The target is an SH3 domain-containing protein from Archaea, with this sequence: MALVVSSYETQYPDPITMNVGDELKIVKSRDDEWPGWVFCESQSGKRGWVPENIIKTDGIGAVAQQSYEAREVTVMEGEIVRIEKVESGWAWVTNMTDATGWVPLKNLKIVE

Our starting design is a minibinder of 67 residues: SNLSEEELERLEEIFREASAFYLEMIKMIDEMIEETEDPEELERLERELAEIVTELWDLGKFVRSQR

The predicted pose of the binder on its target:
Amino acid sequence: MALVVSSYETQYPDPITMNVGDELKIVKSRDDEWPGWVFCESQSGKRGWVPENIIKTDGIGAVAQQSYEAREVTVMEGEIVRIEKVESGWAWVTNMTDATGWVPLKNLKIVE
Amino acid sequence: SNLSEEELERLEEIFREASAFYLEMIKMIDEMIEETEDPEELERLERELAEIVTELWDLGKFVRSQR
């Protein structure tokens, strides 16, 4: 469980999604703040951050090895979320209305 | 769930009131944690915070299950 200690608003209203075998384009490998993530574009033109460990890369091309959603969820200070999984400084959470998505760990205080 | 529309509205109102109470308790305990220097008291306060957060989460899950 975690408390939201500072609000986070989603930054990608149409996030990238993928299934196993989908082809992706690596748009940029971002900066030191998000190690372990690459910014990709799907064949449908959707963009988002993708964990390096679920894609197989070859130059600027990549193939998804797992199903994945880059969907973020907006959370407000004082809310409670359940952390389902953590990846390189982000948590996939479920909020109290059953909405799910990524939130930076820095916006959360983990409580047992 | 066999709750009527009227009963669901009452349950949601009760949940809103309980949530406000739990959120106030959470705020108070979080402030006490920030002020506490004693490791044993800090551990106790963090345990209480986790219990209250879990109780509010479980209550919210119960209310949602009645819809």

Every structure and binding outcome here is a computational prediction, and none has been measured.

Round one makes the replacement L23Q, in the binder's first helix, and it is predicted to be beneficial. Leu23 only grazes the target's Gly78, whereas Gln23 forms a hydrogen bond to that residue's backbone. An amide can engage exposed backbone in a way that leucine cannot, which may explain the gain. Elsewhere, the binder's Phe15 and Val53 stop packing against the target's Met96 and Met1, respectively. This variant becomes the current lead, the design on which we build.

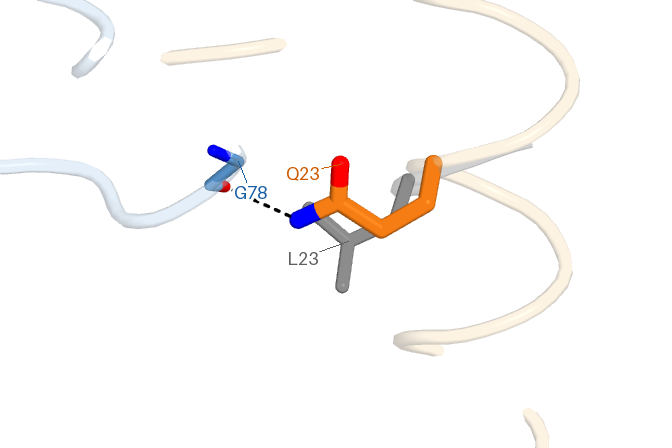
L23Q beside the target's Gly78, with the old side chain in gray, the new one in orange and the target in blue. Each close-up shows one of several predicted models, with close polar atoms joined by dashes; some don't hold up in repeat predictions, and the text doesn't count them.

Round two tries Q23P, which underperforms the current lead in silico. The hydrogen bond to the target's Gly78 disappears, and Pro23 finds no lasting contact in its place. Proline also lacks the backbone amide hydrogen that a helix relies on, so some of the cost may come from disturbing the helix. We keep Gln23.

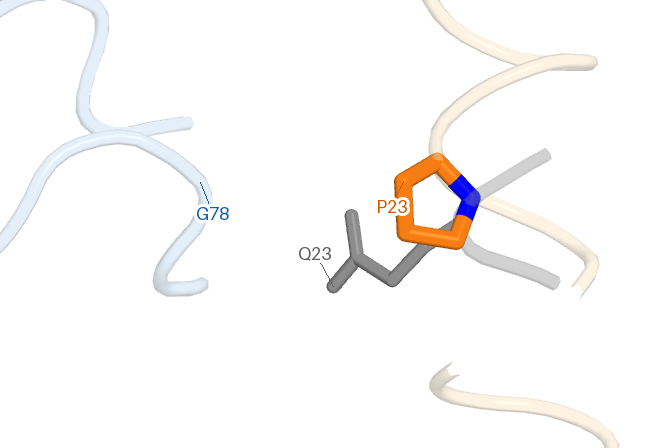
Q23P, shown with Gly78 of the target.

In round three we move one turn along the first helix to K27F, and the replacement is predicted to be neutral. Neither Lys27 nor Phe27 stays in contact with the target, which is probably why trading a charge for an aromatic ring matters so little. It is not carried forward.

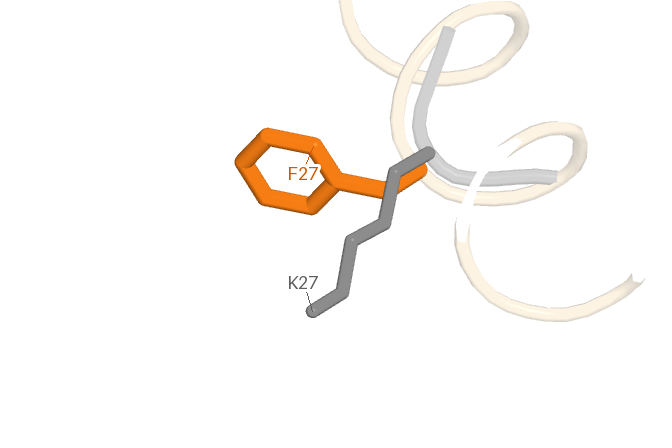
K27F, with no target residue near enough to be drawn.

With I33N in round four, also in the first helix, predicted affinity decreases sharply. Ile33 merely brushes the target's Lys109, yet the asparagine variant cannot be placed on the target with any confidence. So light a contact does not explain so large a loss. Perhaps Ile33 helps hold the binder's own helices together, a job for which a small polar residue is poorly suited.

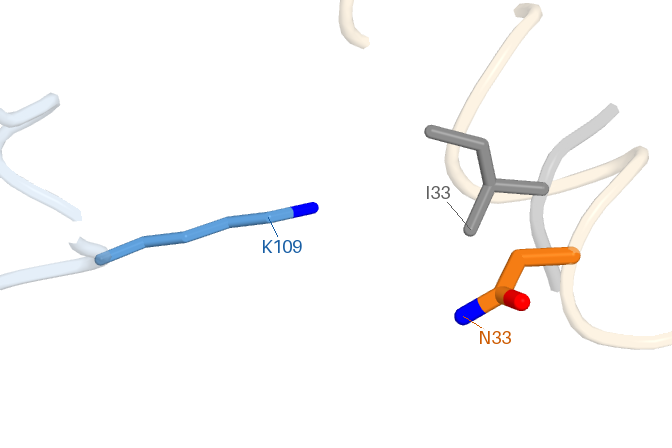
I33N overlaid on the earlier design's pose, with the target's Lys109.

Round five takes us to the second helix with L56E, and this variant is expected to be a much weaker binder. Leu56 rests against the target's Ile80, one hydrophobic side chain on another. With glutamate there, no reliable binding arrangement emerges. A likely reason is the cost of pulling a charged group out of water and setting it against a nonpolar surface.

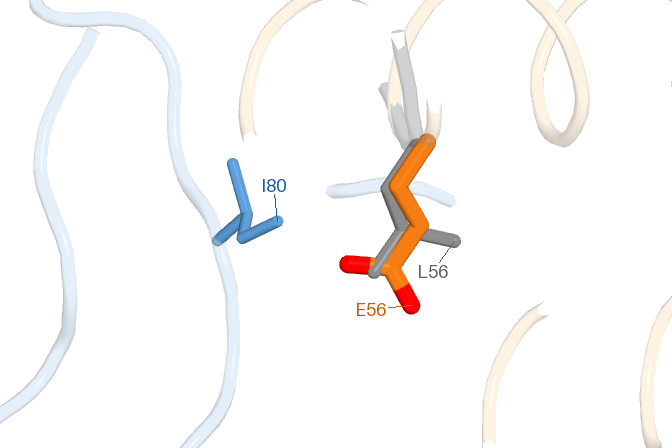
L56E superimposed on the earlier design's pose, next to the target's Ile80.

In round six, R64H, near the end of the second helix, outperforms the current lead in silico. Arg64 lies against the target's Thr97 and forms a salt bridge with its Asp98. His64 keeps the Thr97 contact and meets Asp98 through a hydrogen bond. Why would giving up a salt bridge help? Possibly a ring fits this target loop with less loss of freedom than a long, flexible arginine. The current lead is now L23Q+R64H.

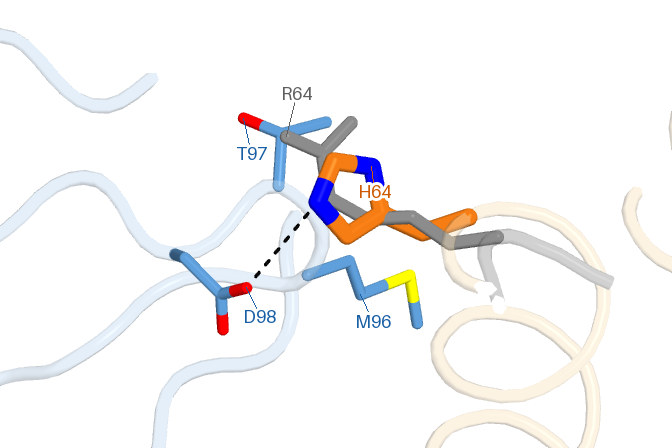
R64H with the target's Met96, Thr97 and Asp98.

Round seven brings V53T, in the second helix, and predicted affinity decreases. Threonine has nearly the shape of valine and touches the same target residues, Ile80 and Val111, while the binder's Gln23 adds packing against the target's Gly78. The loss is therefore more likely a matter of chemistry than of fit: a hydroxyl replaces a methyl beside hydrophobic side chains. Val53 stays.

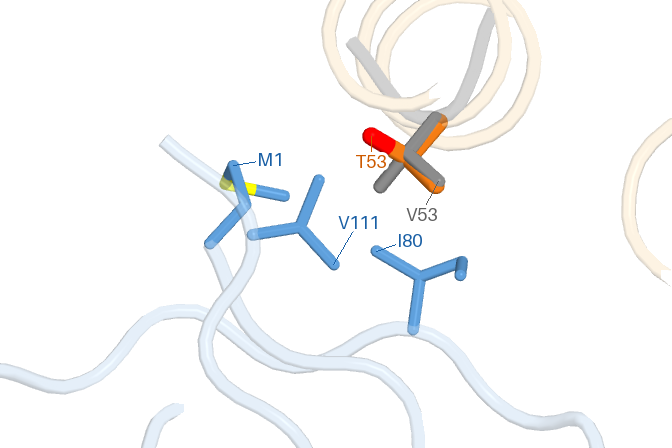
V53T among the target's Met1, Ile80 and Val111.

For round eight the replacement is H64Y, and predicted affinity is essentially unchanged. Tyr64 gives up the hydrogen bond to the target's Asp98 but lies against Met96 as well as Thr97, and the binder's Phe15 also settles back onto Met96. Extra packing may be offsetting the lost polar contact. With no clear gain, we keep His64.

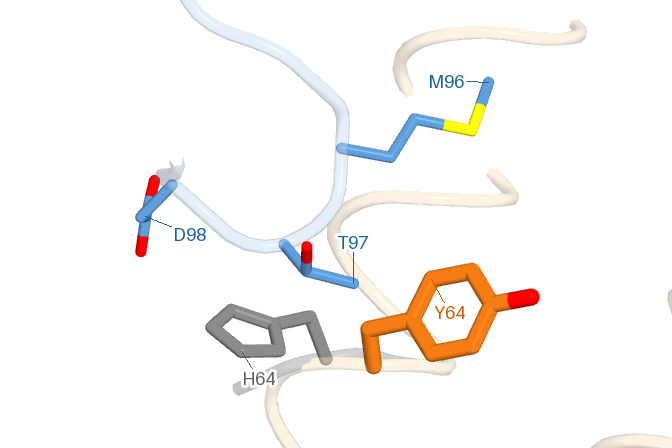
H64Y alongside Met96, Thr97 and Asp98 of the target.

Round nine, W57R, is predicted to be strongly deleterious. From the second helix, Trp57 reaches across a broad patch of the target: Met1, Ile80, Val81, Arg82, Thr94, Asn95 and Met96. The arginine variant yields no trustworthy model of the complex. Presumably arginine cannot cover that surface as the wide indole ring does, and its charge may be unwelcome beside Arg82.

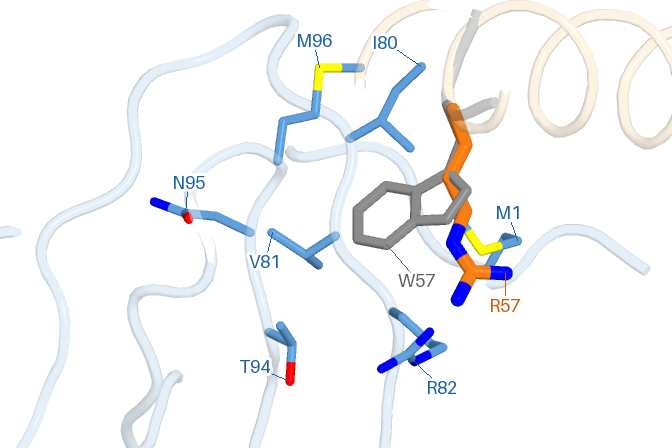
W57R placed on the earlier design's pose, with the target's Met1, Ile80, Val81, Arg82, Thr94, Asn95 and Met96.

Back in the first helix, round ten tests F15E, which is expected to give a weaker binder. In the current lead, Phe15 only skims the target's Met96, and Glu15 makes no persistent contact with the target at all. Little is lost directly, so the ring may matter more for maintaining a hydrophobic rim around the interface, or for the binder's own packing.

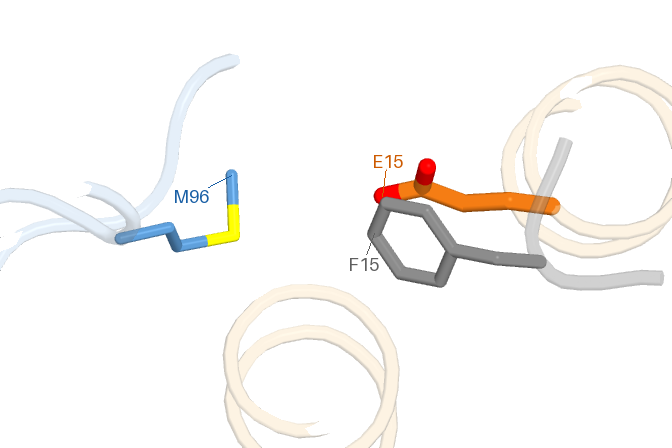
F15E, shown with the target's Met96.

In round eleven, Q23V underperforms in silico by a wide margin. Val23 sits against the target's Gly78, but its side chain cannot hydrogen-bond to the backbone there. The binder's Phe15 regains its packing on the target's Met96, to no avail. The lost bond is unlikely to be the whole story, since proline loses it too and costs less. Valine's branched shape may fit awkwardly here, though the contacts leave that open.

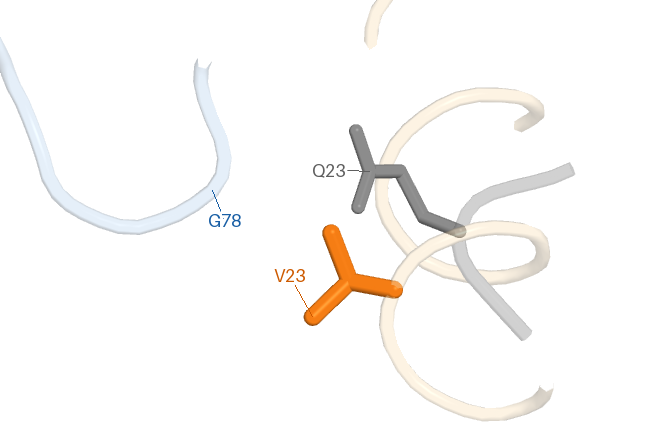
Q23V next to the target's Gly78.

Round twelve tries W57T, and predicted affinity falls steeply. Where Trp57 spans the target's strands around Ile80 and reaches the loop at Met96, the threonine variant has no dependable placement. Threonine is uncharged, so charge repulsion cannot be the common explanation at this position. Loss of the large ring fits both replacements.

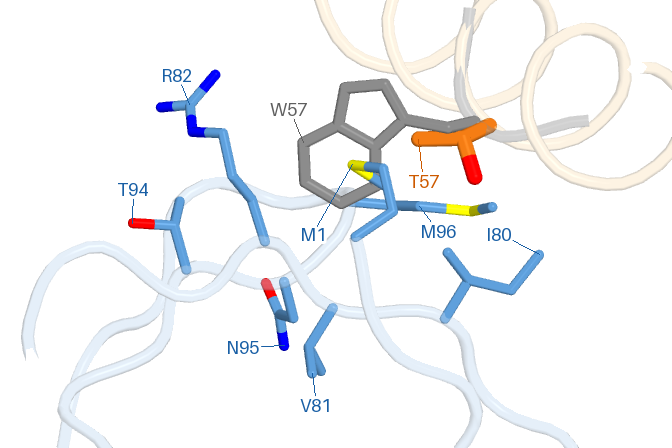
W57T overlaid on the earlier design's pose, facing target residues that include Ile80, Arg82 and Met96.

The replacement in round thirteen is K61Y, in the second helix, and the result is expected to be a far weaker binder. In the starting design, Lys61 sits near the like charge of the target's Arg82, but in the current lead it leans on the target's Met96 and forms a salt bridge with Asp98. Tyr61 packs against both and hydrogen-bonds to Asp98. Those contacts look respectable, which suggests that the missing ingredient is the positive charge.

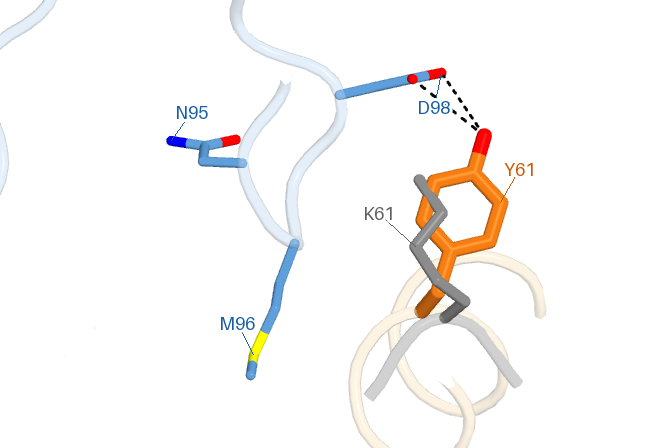
K61Y with the target's Asn95, Met96 and Asp98.

Round fourteen introduces L49W, earlier in the same helix, and it is predicted to be deleterious. Leu49 contacts the target's Val111, and Trp49 extends to Leu3 and Lys109 as well. Other binder residues adjust: Thr54 picks up the target's Met1, Lys61 hydrogen-bonds to the backbone of its Met96, and Trp57 loses touch with its Thr94. The bulky ring may be nudging the helix out of its preferred seat. Notice that a design can gain contacts and still fare worse.

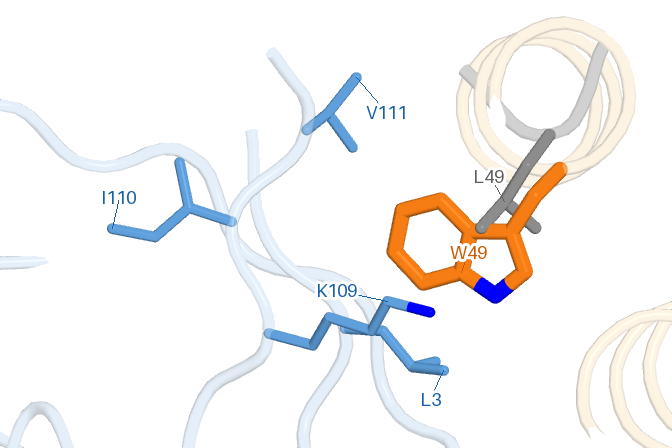
L49W among the target's Leu3, Lys109, Ile110 and Val111.

With W57M in round fifteen, the design greatly underperforms the current lead in silico. Methionine is hydrophobic and fairly long, yet the model cannot settle on how this variant binds. Hydrophobicity alone seems insufficient for the target patch around Ile80, Arg82 and Met96, which apparently calls for the broad, rigid face of tryptophan.

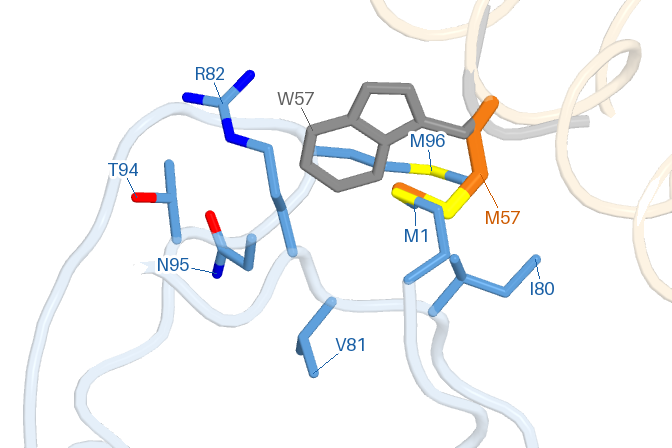
W57M superimposed on the earlier design's pose, with target residues including Met1, Ile80, Arg82 and Met96.

Round sixteen tests K61I, and predicted affinity decreases. Ile61 preserves the packing that lysine makes against the target's Met96, but the salt bridge to Asp98 is gone. This supports the idea that the charge pair contributes something a nonpolar contact cannot supply.

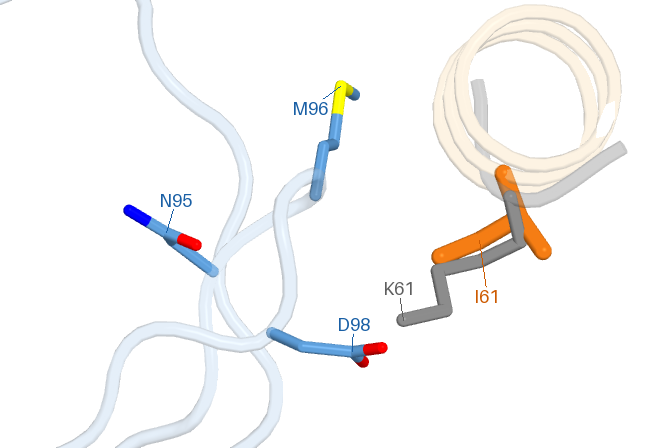
K61I beside Asn95, Met96 and Asp98 of the target.

At the same position, round seventeen makes K61N, which is predicted to be highly deleterious. The short Asn61 loses the salt bridge to the target's Asp98 and hardly reaches its Met96, and new packing between the binder's Gln23 and the target's Gly78 does not compensate. Lysine appears to do two jobs, packing with its stem and pairing with its charged tip. Isoleucine manages one and asparagine neither, while tyrosine may pay an added price for its bulk. Lys61 stays.

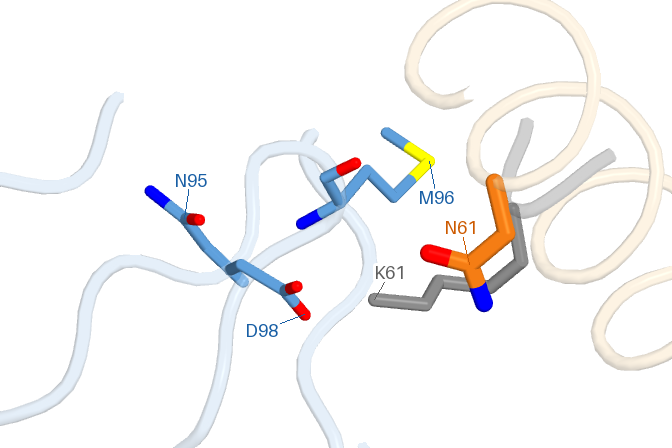
K61N, shown with the target's Asn95, Met96 and Asp98.

Round eighteen brings L56Y, in the second helix, and predicted affinity increases. In the current lead, Leu56 touches the target's Ile80 and Met96, and Tyr56 keeps the same partners, perhaps covering them more fully with its ring. Meanwhile, the binder's Gln23 trades its hydrogen bond to the backbone of the target's Gly78 for a packing contact, so that bond appears to be dispensable. We carry this replacement forward.

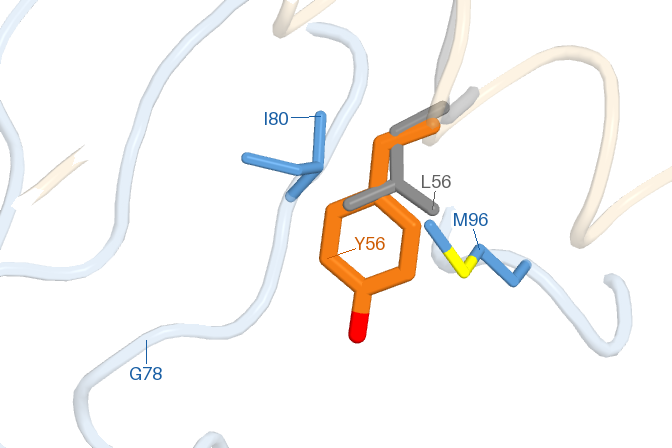
L56Y with the target's Gly78, Ile80 and Met96.

The best design overall is thus L23Q+L56Y+R64H. It is expected to be a much stronger binder than the starting design, and its interface is modelled with confidence.

Here is its sequence: SNLSEEELERLEEIFREASAFYQEMIKMIDEMIEETEDPEELERLERELAEIVTEYWDLGKFVHSQR

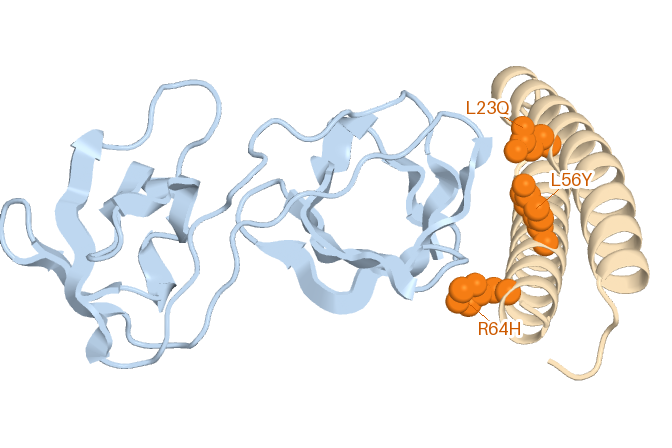
The whole final complex, with the target in pale blue, the binder in pale orange and the side chains that differ from the start as orange spheres.

So what does this target want from a binder? The predictions favor a helix that lays a hydrophobic stripe across the target's strands. At its center is the binder's Trp57, spread over the target's Met1, Ile80, Val81, Arg82, Asn95 and Met96, and every substitute tried there is heavily penalized. Next to it, binder position 56 does well with leucine and better with tyrosine against Ile80 and Met96. Modest aliphatic side chains at binder positions 49 and 53 continue the stripe over the target's Val111.

Around that core, the predictions favor Lys61 on the binder, long enough to lie along the target's Met96 and charged to pair with its Asp98, and a ring at position 64, histidine or tyrosine, against the target's Thr97. In the binder's first helix, glutamine is the best residue tried at position 23, facing the target's Gly78. The binder's Ile26 also packs against the target's Leu3, and its Asp30 pairs with the target's Lys109, although neither position is tested.

The predictions disfavor polar or charged groups in the hydrophobic stripe, tryptophan's bulk at position 49, an uncharged residue at 61, and proline or valine at 23. They also favor leaving the binder's Phe15 and Ile33 hydrophobic, even though both make only glancing contact with the target.